User: A methionine on one strand of the target sits amid the loops of an antibody Fv. The target is a Mu transposase C-terminal domain-containing protein from Serratia. What do edits around this site do?

Target: MKANEILMRKVMKGKLHVYGSVYFSKELENVSGKVVLVSFDTSAPDNLTVQLTDGSYVCTANRVEMINRSPYRPSKGSALNR

Starting Fv: VH: QVQLLESGAVLARPGTSVKISCKASGFTLASSAIHWVKQRPGQGLEWIGGNTIASGLKMYDPKFQGRVTITADTSTSTVFMELSSLRSEDTAVYYCARLDETGFGYWGQGTLVTVSS VL: DIQMTQSPSSLSASVGDRVTITCKASQDILKLLSWYQQKPEKAPKSLIYYADRLVDGVPSRFSGSGSGTDYTLTISSLQPEDFATYYCLQMSNSHWTFGGGTKVEIK

Modelled complex:
Amino acid sequence: MKANEILMRKVMKGKLHVYGSVYFSKELENVSGKVVLVSFDTSAPDNLTVQLTDGSYVCTANRVEMINRSPYRPSKGSALNR
Amino acid sequence: QVQLLESGAVLARPGTSVKISCKASGFTLASSAIHWVKQRPGQGLEWIGGNTIASGLKMYDPKFQGRVTITADTSTSTVFMELSSLRSEDTAVYYCARLDETGFGYWGQGTLVTVSS
Amino acid sequence: DIQMTQSPSSLSASVGDRVTITCKASQDILKLLSWYQQKPEKAPKSLIYYADRLVDGVPSRFSGSGSGTDYTLTISSLQPEDFATYYCLQMSNSHWTFGGGTKVEIK
């Protein structure tokens, strides 16, 4: 266990908002509206461990990122799709 | 029904340690979170720390870091708080409390620790 | 660390009065705030959670409100059993913080 932060959050529309990031896992949809315990390692904040307040494990939630970054625009002959 | 029963009052000398217990009944300790709260005579509530027992994750207020240890023995349904290097300002009532969706929904009766020379 | 400033520290009131107690946080606590009542020589009792949700069995004269940094507990018509000390608790980070308390006394 490498967690060094434990805090509470309300699950909002199946997502968690922690320190300006949004986290998701399908299992969060089942506890939407509940206040949950959130734990994570501040040096690796790409996932959260989510528990009910009684300590029951719910899921590991992953930080949601925009996958569609500005497309690479090759100057010559690139095969990358836009 | 949920109950938290704390150990009896303690008279201690400065520089020693105290370990107080909180026996849980009416719920499964192993799937619970138990916290400790201090109250000096005539003063307000002060959060010490807590243990999310299923995961073993512990939190402590920085003011108590290094002097307090919170542990659990699920086979006896008992949690413990040990406070070392006792000082006169540690004279207080110490509550255990169970976290639920309402915050601290259930509390022990409190344990008076008196630190005097 | 999040500081919680609770006011007033004490007040005197009569049965039937409307009582308002406030807690101010040094930063947004996302409504992760609970209210407790404590009578002398007794453990605290939970009243309100998530800023405005009434704990089952607590009389409806108690209500909570607020968001961000500013939170209020209101007792709409004070009863004899309501003379006690009240505390808020914020739970939005890893170091939880009680307010300093408000003692509600008989006028």

Expert: All structures and outcomes here are predicted, and none is measured. That methionine is Met8, which meets H:Leu99, L:Leu32, L:Met91 and L:Trp96. H: and L: mark the heavy and light chains, target residues have no prefix, and numbering is sequential along each chain. Each round is compared with the baseline, the best design so far.

User: What does asparagine in place of L:Leu32, in CDR-L1, do?

Expert: It scores below the baseline. Leucine rests against Met8 and Arg9, while asparagine only grazes them. A shorter, polar side chain probably covers their nonpolar parts poorly.

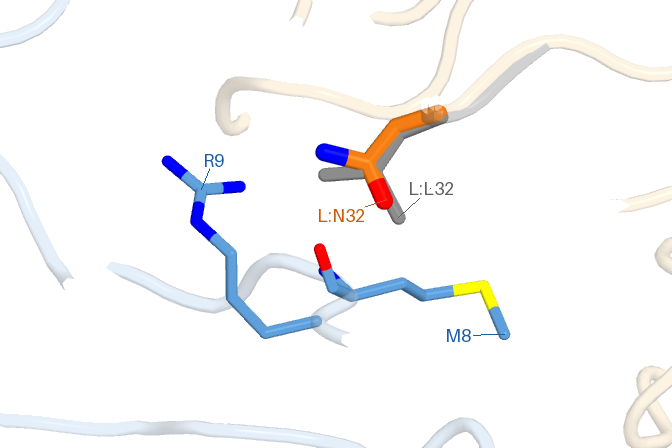
Asparagine in place of L:Leu32 near Met8 and Arg9, with the old side chain gray, the new one orange and target residues blue. Each close-up shows one of several predicted models, with close polar atoms joined by dashes; the description keeps to bonds found in a majority of the models.

User: And glycine in place of H:Ser31, in CDR-H1?

Expert: It scores level with the baseline and is not kept. Serine skims the Asp54 to Ser56 loop, and glycine makes a backbone-to-backbone hydrogen bond with Gly55. The side chain seems dispensable.

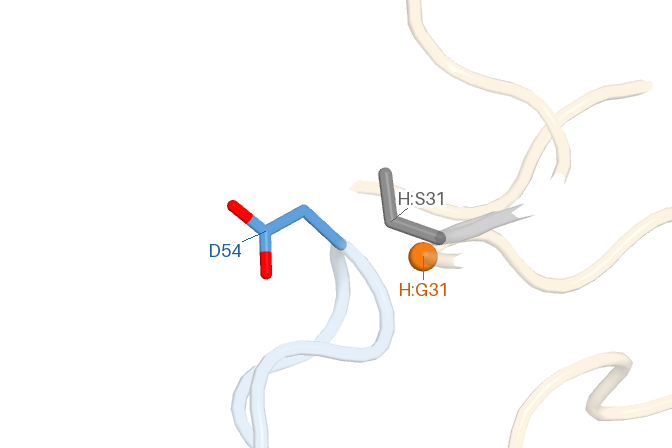
Glycine in place of H:Ser31, beside Asp54.

User: How about tryptophan in place of L:Leu30, in CDR-L1?

Expert: That is expected to reduce affinity. Leucine lies against Arg9, but tryptophan hardly reaches it, and L:Ser94 loses its hydrogen bond to the Ile6 backbone. The large ring may fit this spot badly.

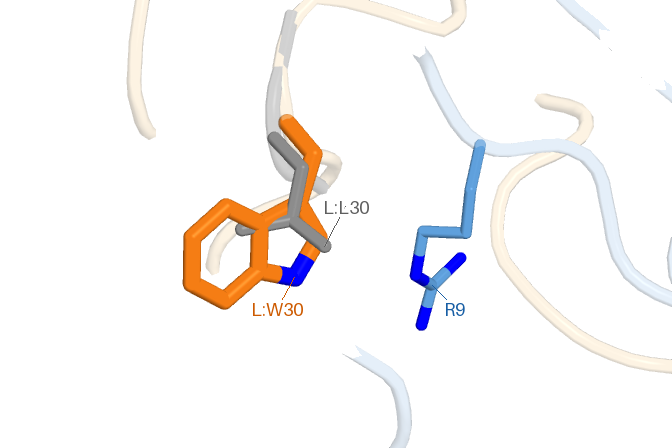
Tryptophan in place of L:Leu30, with Arg9.

User: What about methionine in place of H:Leu57, in CDR-H2?

Expert: Predicted affinity is about unchanged, so leucine stays. Leucine contacts Ala3 and Ile6, and the flexible methionine adds Asn4 and Glu5 to no evident benefit.

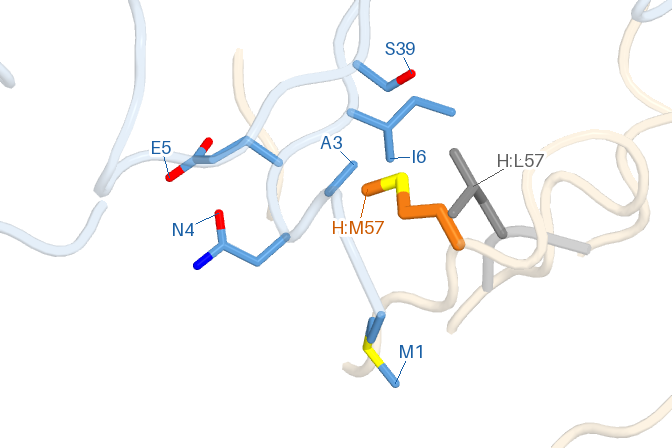
Methionine in place of H:Leu57, along Ala3 to Ile6.

User: And isoleucine in place of H:Ser55, in the same loop?

Expert: This design is predicted to bind more tightly and becomes the baseline. Serine brushes Gln51, and isoleucine lightly touches Ile6 and Ser39 as well. The pose shifts, bringing H:Leu57 against Asn4 and Glu5, so the gain may owe more to repositioning than to isoleucine's own contacts.

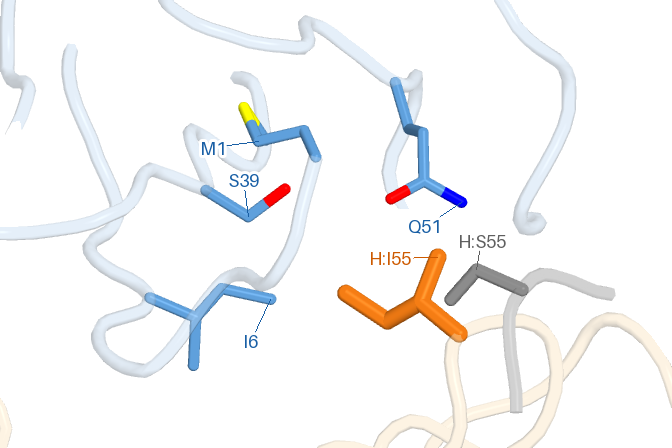
Isoleucine in place of H:Ser55, near Ile6, Ser39 and Gln51.

User: What happens with tyrosine in place of H:Thr52, in CDR-H2, plus lysine in place of L:Leu32?

Expert: The pair is far less likely to bind, by the model. Threonine contacts Ile6 and leucine contacts Met8 and Arg9, but the edited Fv has no reliable placement. Lysine near Arg9 and Lys10 could be repelled, though this round cannot separate the two edits.

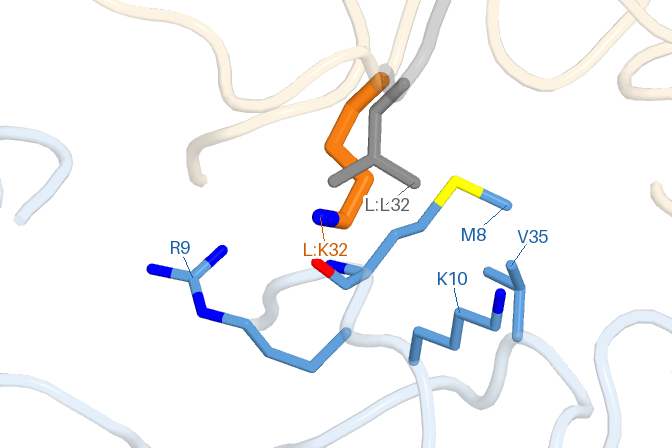
Lysine in place of L:Leu32, with Met8, Arg9, Lys10 and Val35.

User: How does glutamine in place of H:Asp100, in CDR-H3, fare?

Expert: It is computed to be favorable and is carried forward. Both residues only skim Thr53, with glutamine also brushing Met8. The larger changes lie elsewhere: H:Glu101 now rests on Val35 and hydrogen-bonds to its backbone, and H:Ser31 bonds to the Asp54 backbone. Removing a negative charge near Asp54 may let these loops settle closer.

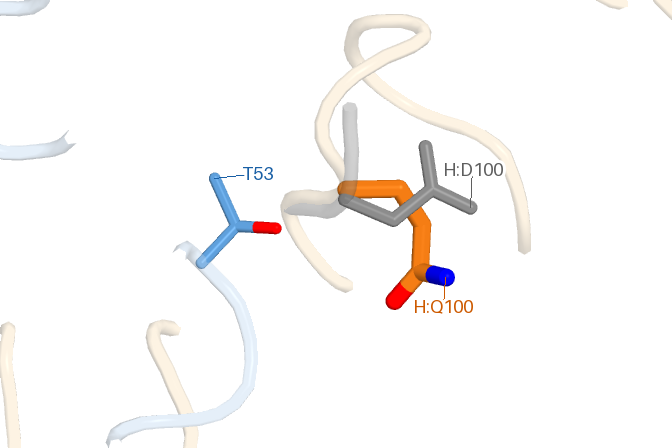
Glutamine in place of H:Asp100, beside Thr53.

User: What about aspartate in place of L:Tyr50, in CDR-L2?

Expert: Much weaker binding is predicted. Tyrosine lies across Lys10 and Val35, whereas aspartate forms a salt bridge with Lys10. L:Leu32 picks up Val35, but H:Glu101 loses its hold there, and L:Arg53 loses a hydrogen bond to the Gly33 backbone. An exposed ion pair apparently cannot replace the ring's broad contact.

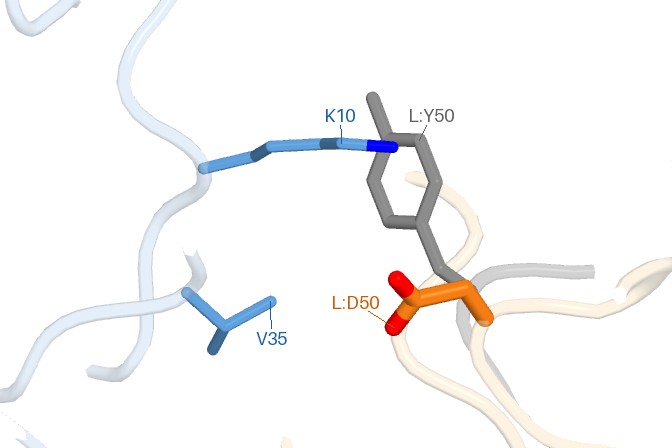
Aspartate in place of L:Tyr50, with Lys10 and Val35.

User: And arginine in place of H:Leu57, with proline in place of H:Glu101 in CDR-H3?

Expert: Together they score far below the baseline. Arginine keeps leucine's contacts and adds a hydrogen bond to the Asn4 backbone. Proline gives up glutamate's Val35 contacts and its backbone hydrogen bond to Thr53. The pose shifts, and among other exchanges H:Leu99 leaves Met8 for Leu37. Proline, which has no amide hydrogen to donate, is a plausible cause, but neither edit is isolated.

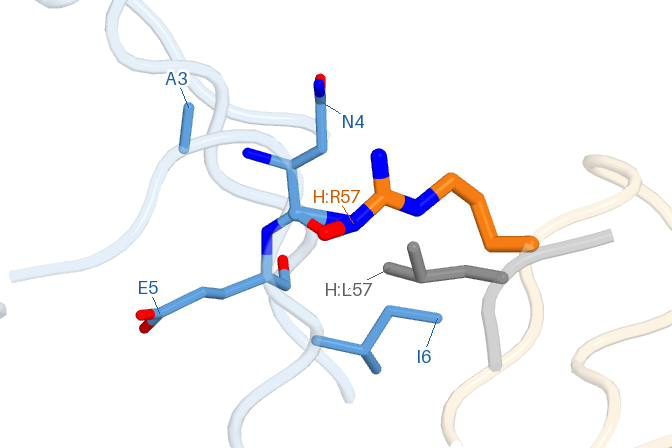
Arginine in place of H:Leu57, along Ala3 to Ile6.

User: What does aspartate in place of L:Ser92, in CDR-L3, do?

Expert: It is expected to reduce affinity sharply. Aspartate keeps serine's backbone hydrogen bond to Arg9 and adds a salt bridge to it, so the contacts do not explain the drop. Stripping water from the carboxylate may cost more than the pairing returns.

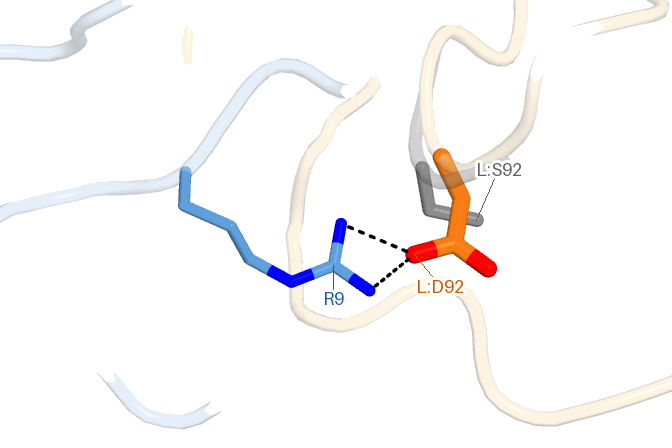
Aspartate in place of L:Ser92, beside Arg9.

User: How about asparagine in place of L:Met91 and tyrosine in place of L:His95, both in CDR-L3?

Expert: The pair is computed to be neutral and is set aside. Asparagine still contacts Met8, and tyrosine reaches Ser78 where histidine has no stable partner. H:Leu57 gains Ala3 and H:Leu99 gains Leu37. The edits may each be harmless, or they may offset one another.

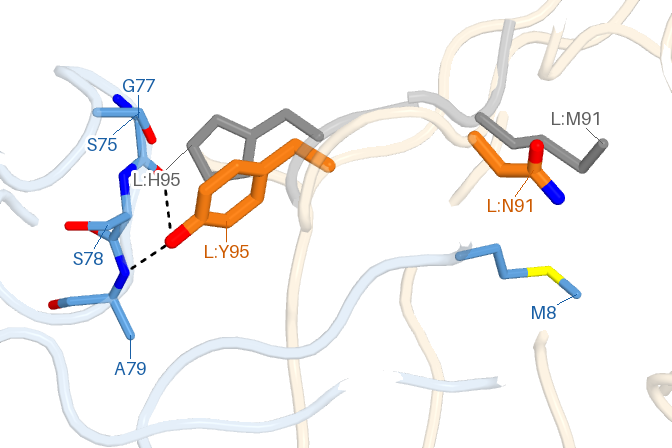
Asparagine in place of L:Met91 and tyrosine in place of L:His95, with Met8 and Ser78.

User: And aspartate in place of H:Ser31?

Expert: That design is less likely to bind, by the model. The backbone bond with Gly55 survives, but serine's hydrogen bond to the Asp54 backbone goes. Since glycine is tolerated here, the likelier problem is a negative charge next to Asp54.

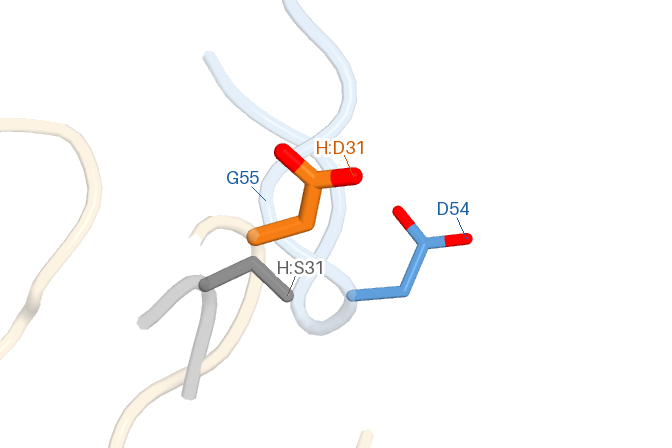
Aspartate in place of H:Ser31, near Asp54 and Gly55.

User: What about proline in place of L:Trp96, in CDR-L3?

Expert: It scores about the same and is not adopted. Tryptophan's contact with Met8 disappears, and proline finds no lasting partner. However, L:Met91 gains a backbone-to-backbone hydrogen bond with Met8 and H:Leu99 reaches Leu37, which may compensate. H:Leu57 trades Glu5 for Ala3.

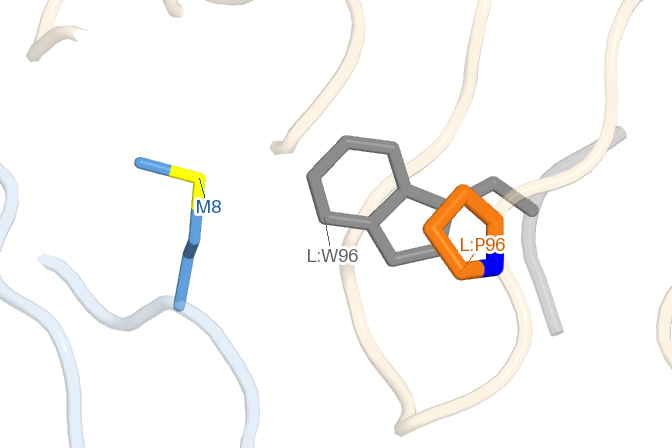
Proline in place of L:Trp96, with Met8.

User: What comes of glycine in place of H:Ser31 together with tyrosine in place of H:Thr52?

Expert: The combination is expected to enhance affinity and becomes the baseline. Glycine keeps the Gly55 bond while losing the one to Asp54. Tyrosine spans Ile6 and Leu37, where threonine reaches only Ile6, and H:Ile55 settles against Gln51. The ring plausibly suits this hydrophobic patch, although tyrosine is not tested alone. Its presence here also points toward lysine as the trouble in the earlier pairing.

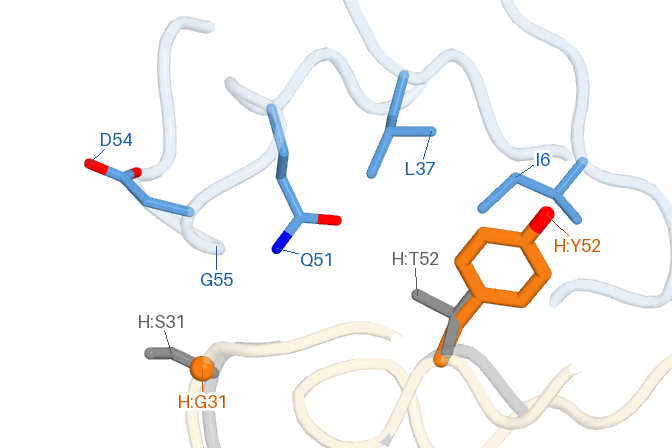
Glycine in place of H:Ser31 and tyrosine in place of H:Thr52, with Ile6, Leu37, Asp54 and Gly55.

User: And aspartate in place of L:Ser92, now with tyrosine in place of neighboring L:Asn93?

Expert: This is computed to be unfavorable. Aspartate again bridges to Arg9, while tyrosine grazes Leu7 and Ser75 instead of asparagine's Ile6, Leu7 and Tyr19. L:Leu30 comes away from Arg9, H:Met59 from Ile6 and H:Ile55 from Gln51. Aspartate's earlier result makes it suspect, but tyrosine's share is unclear.

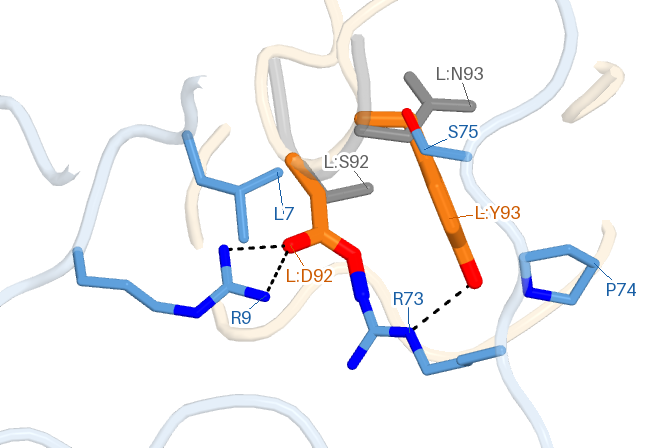
Aspartate in place of L:Ser92 and tyrosine in place of L:Asn93, with Leu7, Arg9 and Ser75.

User: What about going back to serine in place of H:Ile55?

Expert: It is predicted to bind about as tightly, and isoleucine stays. Firm contact with Gln51 fades to a light touch on Gln51 and Ile6, and H:Leu57 loses Glu5. Isoleucine's earlier advantage seems to depend on context, perhaps mattering less with H:Tyr52 nearby.

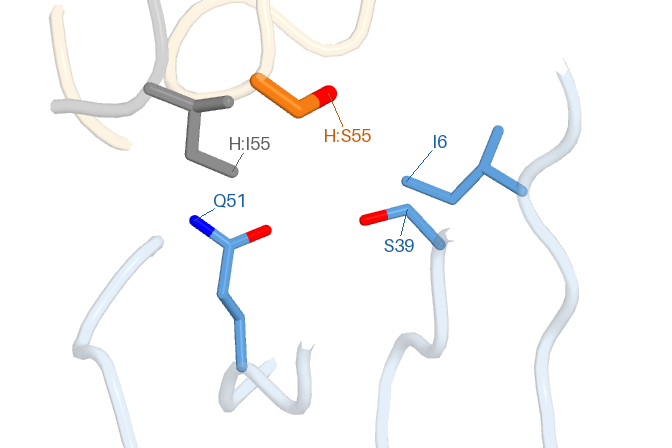
Serine in place of H:Ile55, near Ile6, Ser39 and Gln51.

User: How does glutamate in place of H:Tyr52 fare?

Expert: It is strongly unfavorable in the predictions. Tyrosine covers Ile6 and Leu37, while with glutamate the complex has no dependable arrangement. This nonpolar patch, which accepts threonine or tyrosine, probably resists a buried charge.

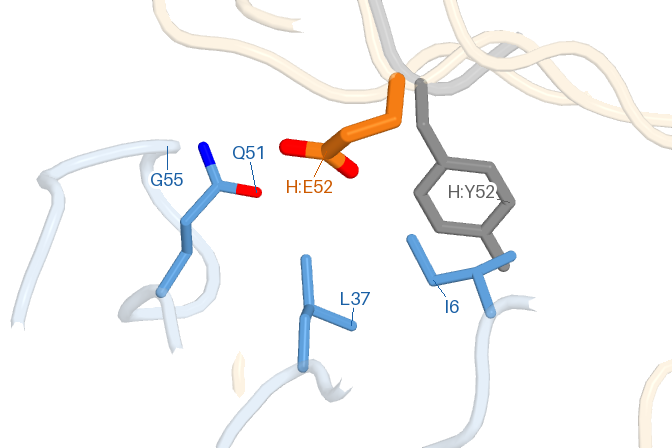
Glutamate in place of H:Tyr52, with Ile6 and Leu37.

User: And threonine in place of L:Asn93?

Expert: The design is about as likely to bind, by the model, so the baseline stands. Asparagine's faint contacts shrink to Leu7 alone, and L:Ser94 loses its bond to the Ile6 backbone. Neither change appears to matter much.

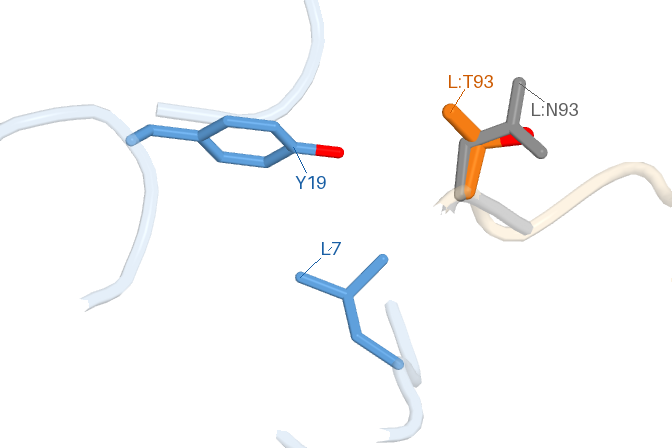
Threonine in place of L:Asn93, near Leu7 and Tyr19.

User: Which design is best overall?

Expert: The one carrying H:Gly31, H:Tyr52, H:Ile55 and H:Gln100. It scores far above the starting Fv, and its interface is predicted with confidence.

Final Fv: VH: QVQLLESGAVLARPGTSVKISCKASGFTLAGSAIHWVKQRPGQGLEWIGGNYIAIGLKMYDPKFQGRVTITADTSTSTVFMELSSLRSEDTAVYYCARLQETGFGYWGQGTLVTVSS VL: DIQMTQSPSSLSASVGDRVTITCKASQDILKLLSWYQQKPEKAPKSLIYYADRLVDGVPSRFSGSGSGTDYTLTISSLQPEDFATYYCLQMSNSHWTFGGGTKVEIK

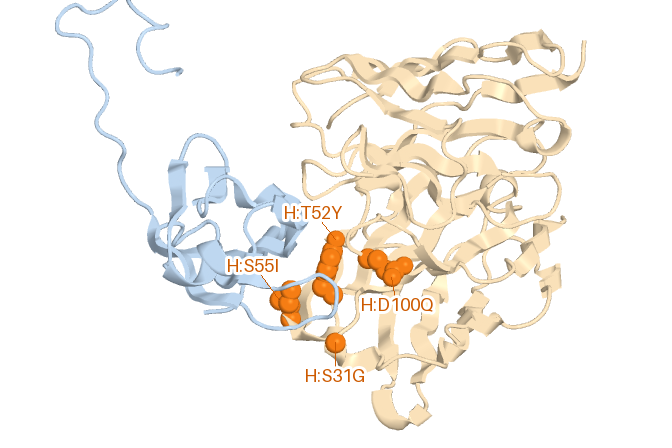
The final complex, with the target pale blue, the binder pale orange and side chains that differ from the start as orange spheres.

User: So what does this target want from a binder?

Expert: The predictions favor nonpolar cover along the strand from Ile6 to Lys10 and over Val35 and Leu37. That means leucine at L:30 and L:32 against Arg9 and Met8, tyrosine at L:50 across Lys10 and Val35, and tyrosine at H:52 over Ile6 and Leu37. H:Leu57, H:Met59 and H:Leu99 complete the cover, while H:55, L:91, L:93 and L:96 show some tolerance.

They also favor hydrogen bonds involving the backbone, made by H:Gly31, H:Glu101 and L:Ser92, with a small uncharged residue at H:31 and neutral glutamine at H:100.

They disfavor a bulky ring at L:30, asparagine or probably lysine at L:32, and possibly proline at H:101. Above all, they argue against new acidic side chains at H:31, H:52, L:50 and L:92, even where these form a salt bridge with Arg9 or Lys10.